Side-chain recognition between a minibinder and a Rhodotorula racemase

An isoleucine on a helix of the target, an Asp/Glu/hydantoin racemase from Rhodotorula, offered a nonpolar knob for a binder to pack around. Phenylalanines and methionines extended the surface, and acidic residues bordered it. A 73-residue minibinder was varied against this site, each variant being made from, and compared with, the best design so far, called the parent. All structures and outcomes here were computed, and none was measured by experiment.

Target sequence: MGSNILVINPNSTRAITDGLRDALEPYRAHDVALSYYTAPSHAPTGIRDFRTGIMTAAICFSDLDGTGALERHDGFLICCFTDHPLQHMIREHLGPTSHKPCIGMFEAGVSKALMLSRKFGVLSTGTGSKPLLSKGVMNFLGAASSDRWAGGITSGISIEELREPGARVEVERRMRETAAQVARNGADCIIMGCAGMAGMEPLVREGVREAGLPDVRVVDAAVAGLAMLVGMVQTDRPRS

Starting binder: MDEYDLDDPDDALRYARREFREWLEENGVDEGDPEALKEGALIFMAHAYLNRYIGDPRLLAAAHEIYREVKRR

Co-folded model of the target and the binder:
């Protein structure tokens, strides 16, 4: 009997879920089943601020609770690169004695960076600032500030563009430029905060090298999340 | 806040119910509409996590109980 993991995109944009599938299926072990969930169509299409974080959490929790999904799976991966309320709501629902872990790719990506580097930053999709991201990192670290945090830089690349062949040259240019900016902020580790960036580690390293900066470690947050979650599910199972 | 002993689960729930009712009033939620009330409880719970990220676990547990009560209606 294998482990059944629910991969949760808490927004309503199916292209993000498709990117998660592309990123995670190559790493799926034979004894692991992955189910992919996209928020209902009336949920926000992206999570960019306090309001969209609240609304996506409320809508997804109601749907997952109402359909019995939380009972049918062994573990839950929340695929939003912020300290999203949904992971906390699911944990509280399952309770402290549950053997069903729920983690976020945000938590996993930050945890891996902390284990492997001195200072980390995030390369993220979209435009503008992500104040929820910085607040989420500080909340996760349990601190008002941290010398370990180099910040999150948005690339200006949409999820749709990551999957668009005609946009490839522009995507690659923006990825390299954004990677250089994160490294310029002092990061020796760059977390790729979107599943649609699978396989782009060489571009991230290239951007840093072209800027004349020291090499960086690159973390794929979704892959880190899957690996950690599978480990938790398989080691935390109750004995027969 | 000082009039509640949050280590007492009944007081924690009583406090959270007062906060929920005040939140409903501030946001114009029709308490006579079961679907609006359920949606309000879900939003209140998510809001508690985002605003009170290092919040008191007794109050977060109470928010979940409020949702369960509303859902049962």
């Amino acid at each position: 009997m294998g482990s059944n993991i629910l991969v949760i995109n808490p927004n309503s944009t199916r292209a993000i879920t498709d990117g998660l599938r592309d990123a995670l299926e190559p790493y799926r072990a034979h004894d692991v089943a992955l189910s992919y969930y996209t928020a209902p169509s009336h949920a926000p299409t992206g999570i960019r601020d306090f309001r969209t974080g609240i609304m996506t959490a409320a809508i997804c929790f109601s749907d997952l609770d109402g359909t019995g999904a939380l009972e049918r799976h062994d573990g839950f991966l929340i695929c939003c690169f912020t300290d999203h309320p949904l992971q906390h709501m699911i944990r509280e629902h399952l309770g402290p004695t549950s053997h069903k872990p729920c983690i976020g790719m945000f938590e996993a990506g930050v945890s891996k960076a902390l284990m492997l580097s001195r200072k980390f930053g995030v390369l993220s999709t979209g435009t503008g600032s992500k104040p929820l991201l910085s607040k989420g990192v500080m909340n996760f670290l349990g601190a008002a500030s941290s010398d370990r945090w180099a910040g999150g830089i948005t690339s200006g690349i949409s999820i749709e563009e990551l999957r668009e062949p005609g946009a490839r040259v522009e995507v690659e240019r923006r990825m390299r430029e954004t990677a250089a900016q994160v490294a310029r902020n002092g990061a020796d580790c760059i977390i790729m905060g979107c599943a649609g960036m699978a396989g782009m580690e060489p571009l991230v390293r290239e951007g840093v090298r072209e800027a004349g900066l020291p090499d960086v470690r690159v973390v794929d947050a979704a892959v880190a999340g899957l690996a950690m979650l599978v480990g938790m599910v398989q080691t935390d199972r109750p004995r027969s | 806040m000082d009039e509640y002993d949050l280590d007492d689960p009944d007081d924690a729930l009583r406090y959270a119910r007062r906060e929920f009712r005040e939140w409903l009033e501030e946001n114009g939620v029709d308490e006579g509409d079961p679907e609006a009330l359920k949606e309000g409880a879900l939003i209140f719970m998510a809001h508690a996590y985002l605003n009170r990220y290092i919040g008191d676990p007794r109050l977060l547990a109470a928010a979940h109980e409020i949702y369960r009560e509303v859902k049962r209606r």

The binder's second helix lay across target Phe50, Ile54, Phe61 and Met89, while its third helix reached target Asp65 and Glu92. All changes below were made in the binder.

1. The first variant combined L42E and K71R. Leu42 had packed against target Ala58, Phe61 and Ser62, and Lys71 had formed a salt bridge with target Asp65. The pair was predicted to be very harmful, and no reliable complex emerged. Since arginine preserves the positive charge, the likelier cause was a carboxylate placed against a largely nonpolar patch.

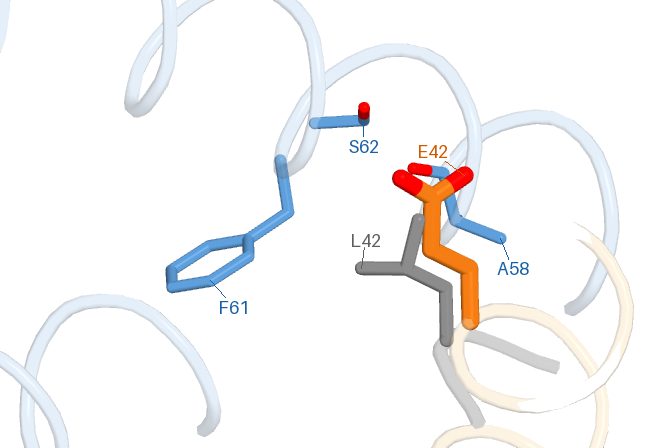
L42E laid onto the parent's pose, with the old side chain in gray, the new in orange, and target Ala58, Phe61 and Ser62 in blue. Throughout, dashed lines are the polar contacts of just the one model drawn; some don't hold up in repeat predictions, and the text doesn't count them.

2. E39N replaced a glutamate that grazed target Met55, while L42M replaced the leucine beside target Phe61. The prediction was strongly harmful, leaving the binder's placement uncertain. Methionine is also nonpolar, so leucine's branched shape may have mattered, although the change at position 39 could have contributed.

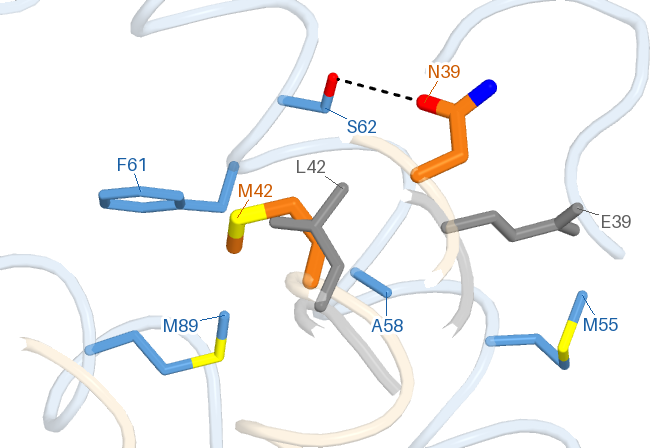
L42M and E39N near target Met55, Ala58, Phe61 and Ser62.

3. E39T altered the same peripheral glutamate, and H64R replaced a third-helix histidine resting on target Met89 and Glu92. Together they were predicted to be very harmful. No dependable pose remained. Arginine might have paired with the glutamate, but its long, flexible chain was perhaps a poor substitute for a compact ring.

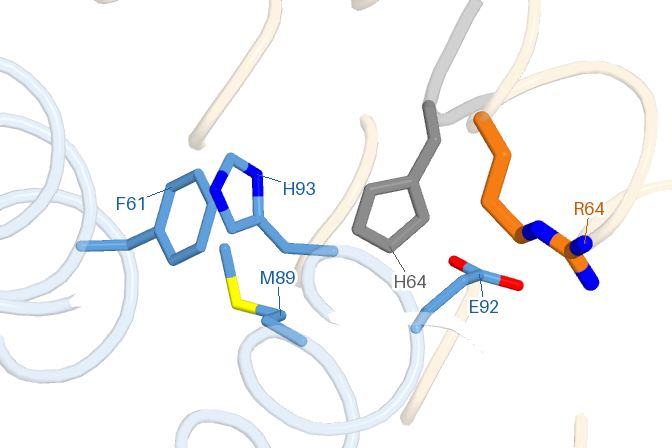
H64R beside target Phe61, Met89, Glu92 and His93.

4. M45F, A46M and Y49K changed the middle of the second helix. Met45 had touched target Phe61 and Met89, Ala46 target Ile54, and Tyr49 target Pro85, His88 and Met89. This combination was computed to be severely harmful and gave no convincing complex. Crowding from the enlarged side chains and loss of the aromatic ring were both plausible causes.

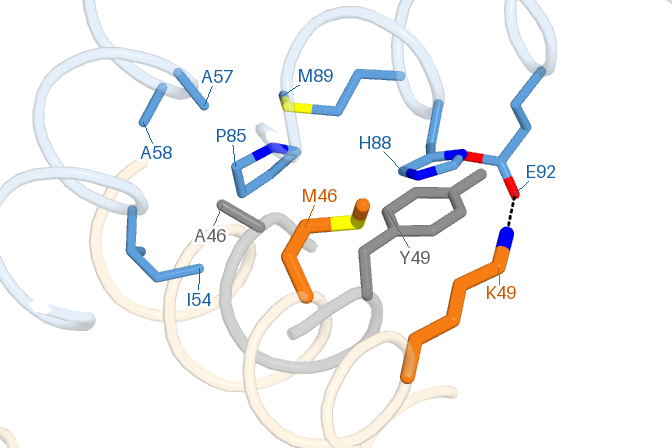
Y49K and A46M with target Ile54, Pro85, His88 and Met89.

5. The next variant carried A46E, L50K and Y53W. Ala46 had met target Ile54, and Leu50 target Phe50, Ile54 and Pro85, whereas the loop residue Tyr53 had no steady partner. The changes were predicted to be very harmful, and the binder could not be placed reliably. Burying new charges against nonpolar residues probably cost too much hydration.

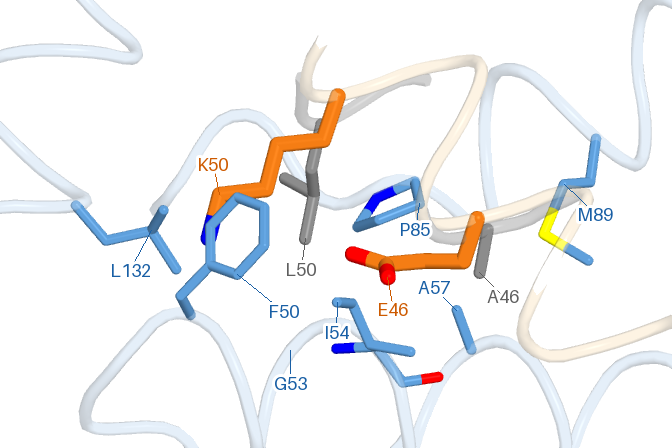
L50K and A46E laid onto the parent's pose, near target Phe50, Ile54 and Pro85.

6. L50M replaced the leucine on target Phe50, Ile54 and Pro85, and L60A shortened a third-helix residue with no steady target contact. The pair was predicted to be helpful, and both were carried forward. Met50 kept the old contacts and added target Gly53. Binder Arg52 gained packing and a hydrogen bond with target His88, and binder His64 reached target His93, though Leu42 and Ile43 of the binder lost some packing. Flexible methionine may have fitted better, but its effect was not isolated.

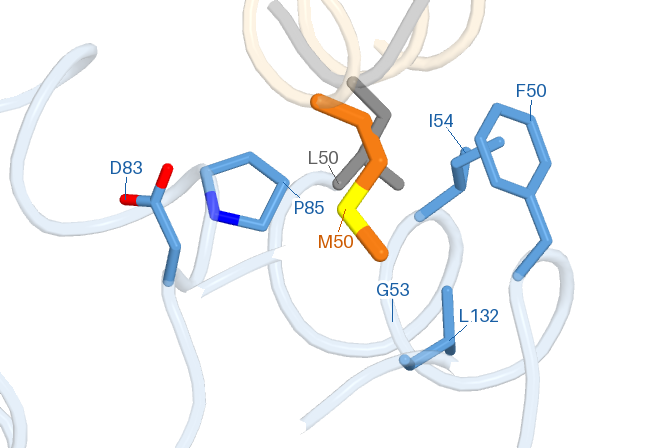
L50M among target Phe50, Gly53, Ile54 and Pro85.

7. A46L and Y53W were made in the new parent, where Ala46 touched target Ile54 and Met89, and Tyr53 touched target Asn139. They were predicted to be highly harmful, with no trustworthy pose. Leucine may have been too bulky for the space between the helices, although the tryptophan could also have interfered.

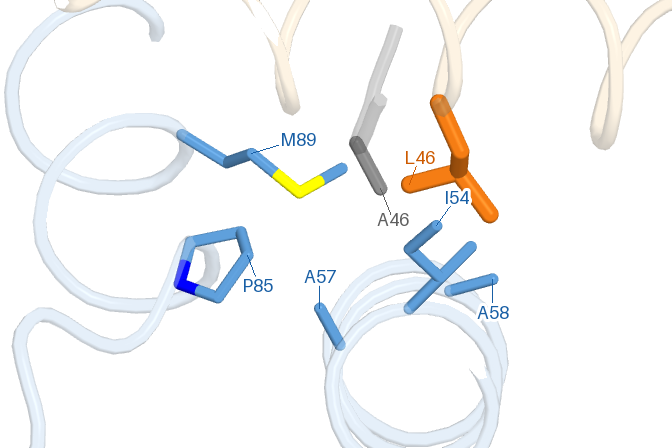
A46L facing target Ile54, Ala57, Ala58 and Met89.

8. L42G removed a side chain resting on target Ser62, and K71Q neutralized the partner of target Asp65. The modelled effect was very harmful, and the binding arrangement became uncertain. Glycine offers little packing and destabilizes helices, while glutamine cannot form a salt bridge, so either could have been responsible.

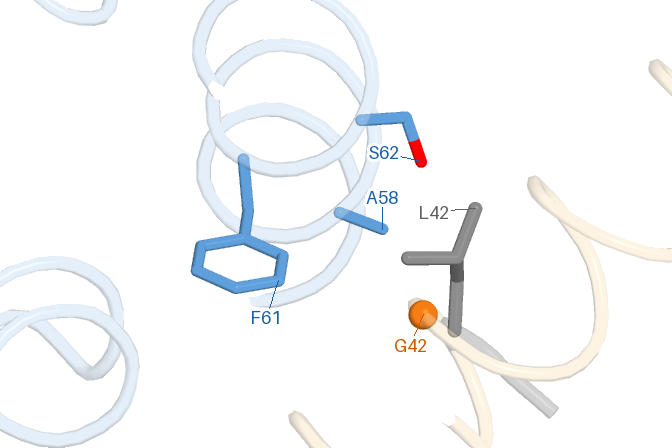
L42G opposite target Ala58, Phe61 and Ser62.

9. Y53N was paired with H64R. Tyr53 had leaned on target Asn139, and His64 on target Phe61, Met89, Glu92 and His93. This variant was predicted to be harmful. Its contacts could not be assigned with confidence, but exchanging both rings for polar, nonaromatic side chains probably sacrificed packing.

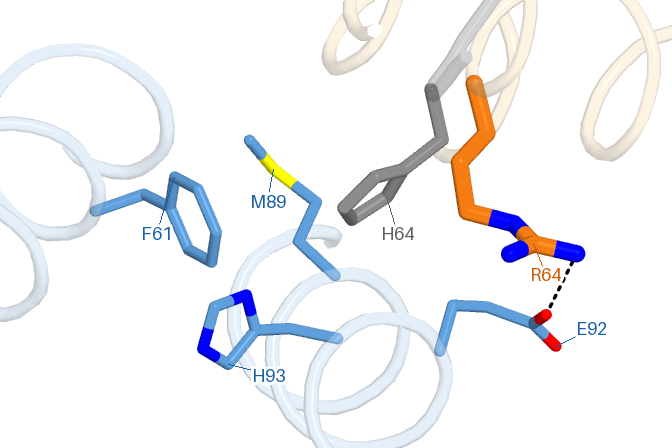
H64R near target Phe61, Met89, Glu92 and His93.

10. H47Y enlarged a residue lying on target Phe50 and Ile54, while H64R again replaced the histidine beside target Glu92. A strongly harmful effect was predicted, without a settled pose. The recurrence of Arg64 cast suspicion on it, though tyrosine might also have crowded position 47.

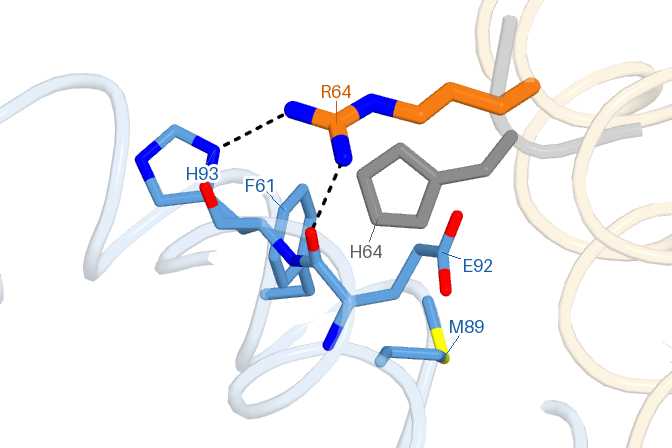
H64R with target Phe61, Met89, Glu92 and His93 around it.

11. I43D and A46L altered successive turns of the second helix, where Ile43 had touched target Met55 and Ala46 target Ile54 and Met89. They were predicted to be very harmful. No credible complex formed, perhaps because aspartate brought charge to a nonpolar contact while leucine added bulk where the helices approached closely.

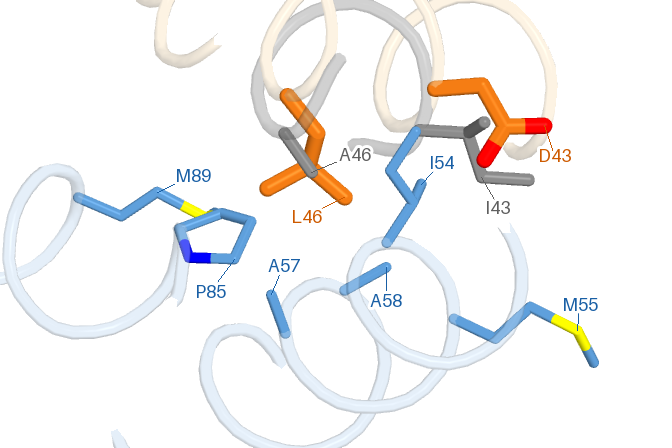
A46L and I43D against target Ile54, Met55, Ala58 and Met89.

12. H47S, Y49F and R68V came together. His47 had packed on target Phe50 and Ile54, and Tyr49 on target Pro85, His88, Met89 and Glu92. Arg68 had held that glutamate through a salt bridge and a hydrogen bond to its backbone. The set was predicted to be helpful and became the parent. Ser47 retained only target Ile54, Phe49 kept the ring's contacts, and Val68 had no steady partner. Binder Ala46 gained target Ala58, while binder His64 lost target Met89 but hydrogen-bonded to target His93. Smaller side chains may have let the helices settle better, though no single change could be credited.

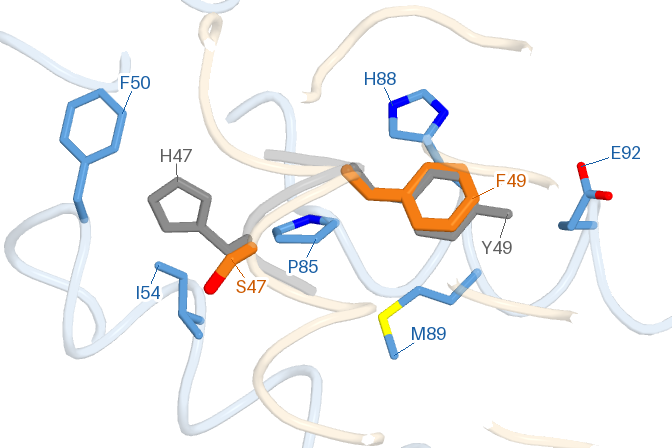
Y49F and H47S with target Phe50, Ile54, Pro85, His88 and Met89.

13. F49Y restored the hydroxyl on the ring touching target Pro85, His88, Met89 and Glu92, and N51S shortened an asparagine resting on target Phe50. The result was predicted to be harmful. Tyr49 lost target Glu92, and Ser51 made no steady contact. Small gains elsewhere, including binder Leu42 on target Phe61, apparently failed to offset the lost packing.

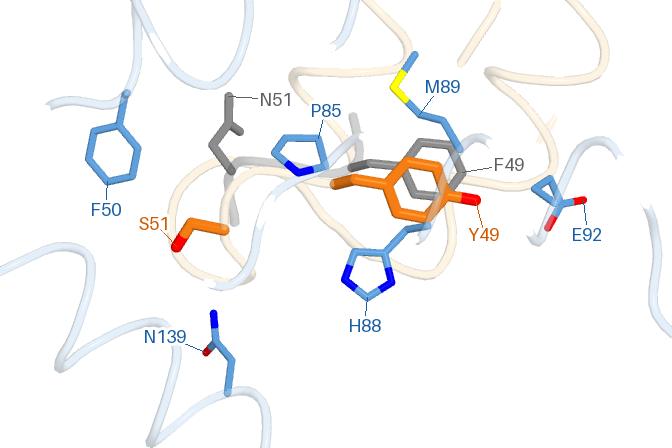
F49Y and N51S near target Phe50, Pro85, His88 and Glu92.

14. E22R in the first helix and D33S in a loop replaced residues without steady target contacts, while F49Y modified the ring beside target His88. The combination was computed to be very harmful. Arg22 lay near target Arg51, and several packing contacts disappeared, including that of binder Met50 with target Gly53. Repulsion between the arginines was a plausible contributor.

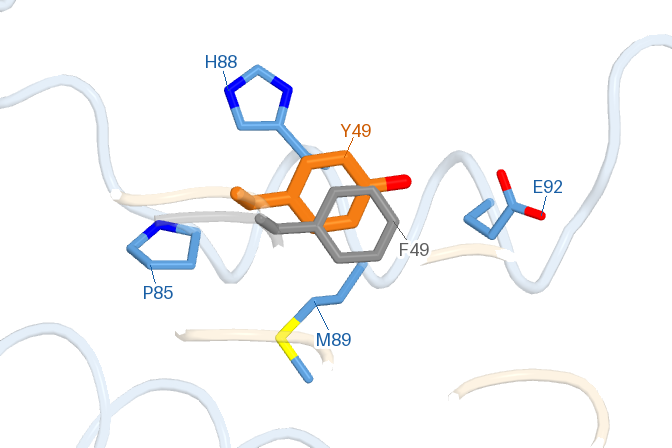
F49Y beside target Pro85, His88, Met89 and Glu92.

15. A46S accompanied Y67G. Ala46 had nestled against target Ile54, Ala58 and Met89, and Tyr67 had packed on target Phe61 while hydrogen-bonding to target Asp65. These changes were predicted to be severely harmful, and no reliable pose survived. Glycine could supply neither of tyrosine's interactions, and serine's hydroxyl probably suited the nonpolar recess poorly.

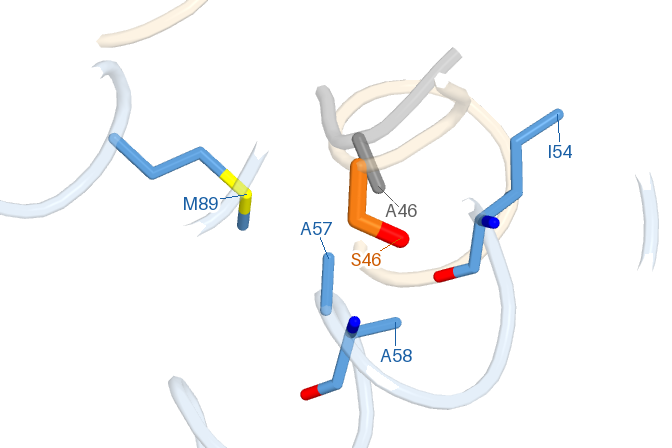
A46S laid onto the parent's pose, among target Ile54, Ala57, Ala58 and Met89.

16. F49Y was next combined with N51A, changing the ring beside target His88 and the asparagine on target Phe50. The predicted effect was very harmful. Tyr49 kept all the ring's partners, but Ala51 lost its contact, and binder Ala46 parted from target Ala58. Together with variant 13, this suggested that Asn51 was useful, although the contacts did not explain the larger penalty.

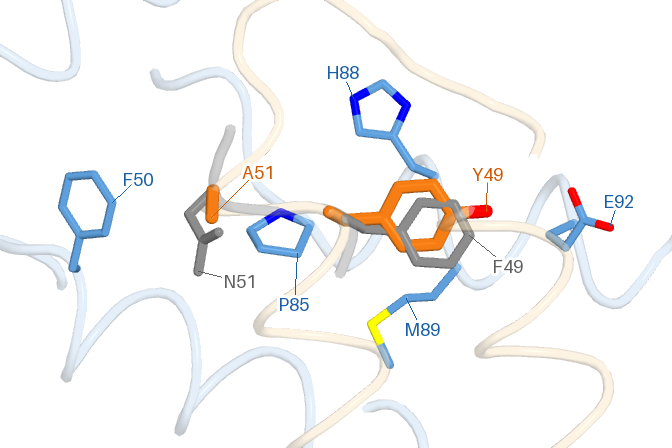
F49Y and N51A with target Phe50, Pro85, His88 and Met89.

17. L42K and H64R introduced positive charges where Leu42 had touched target Ser62 and His64 had engaged target Glu92 and His93. They were predicted to be highly harmful, leaving no well-defined complex. Lysine was probably unsuited to the largely nonpolar patch, and arginine may not have reproduced histidine's packing and hydrogen bond.

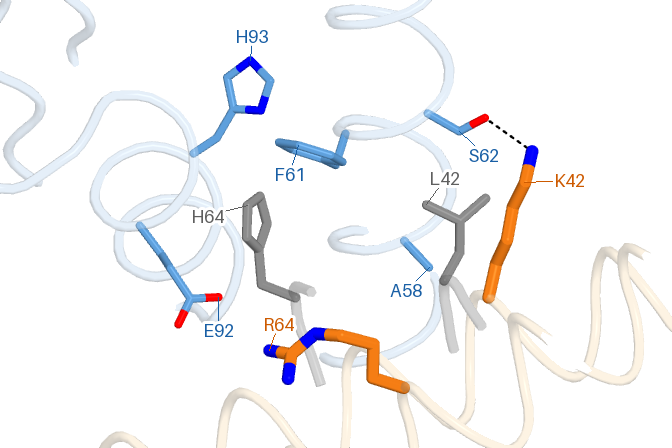
L42K and H64R near target Phe61, Ser62, Glu92 and His93.

18. F49Y, at the ring on target Pro85, His88, Met89 and Glu92, was joined by P57N, at a third-helix position with no steady target contact. The pair was predicted to be helpful, and both were kept. Tyr49 lost target Glu92, and Asn57 found no steady partner. Binder Leu42 regained target Ala58 and Phe61, which binder Ala46 and Met45 respectively released, and binder Met50 gained a backbone hydrogen bond with target Lys135. Because F49Y had also appeared in poorer variants, replacing proline may have allowed a favorable backbone adjustment, but P57N was never tested alone.

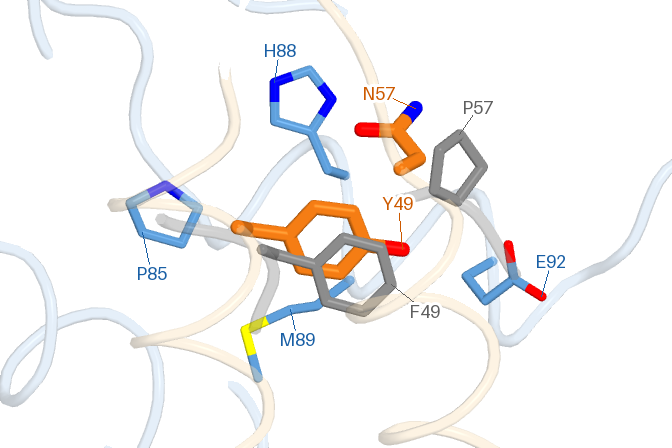
F49Y, from the variant also carrying P57N, against target Pro85, His88, Met89 and Glu92.

Variant 18 was the best design overall and was predicted to bind far better than the start. It carried H47S, L50M, P57N, L60A and R68V, with position 49 returned to tyrosine.

Final binder: MDEYDLDDPDDALRYARREFREWLEENGVDEGDPEALKEGALIFMASAYMNRYIGDNRLAAAAHEIYVEVKRR

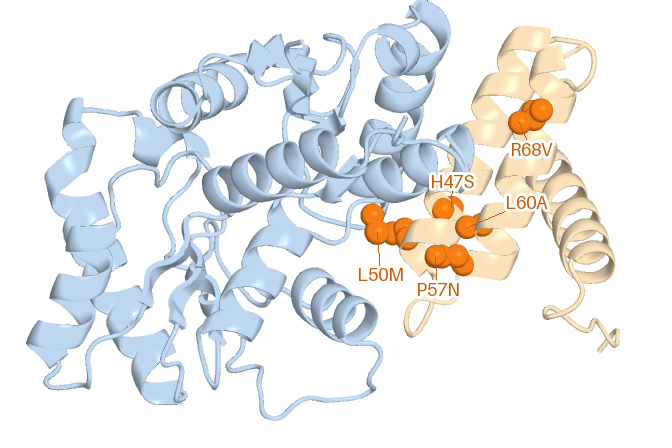
The final complex, with the target in pale blue, the binder in pale orange, and side chains that differ from the start as orange spheres.

The predictions favored a mostly nonpolar face on the binder's second helix: leucine at 42 against target Ala58 and Phe61, isoleucine at 43 on target Met55, methionine at 45 on target Met89, and a small alanine at 46 beside target Ile54. Further along, they favored an aromatic ring at 49 against target Pro85 and His88, with methionine at 50 and asparagine at 51 on target Phe50. Serine sufficed at 47.

Polar contacts framed this face in the favored model. Binder Arg52 engaged target Asp83 and His88, and the following loop made backbone hydrogen bonds with target Asn139. On the binder's third helix, His64 met target Glu92 and His93, while Tyr67 and Lys71 held target Asp65. Although the changes were always tested in combination, the predictions argued against charge at 42, 43, 46, 49 or 50, anything larger than alanine at 46, shortening of Asn51 or Tyr67, and arginine at 64 or near target Arg51.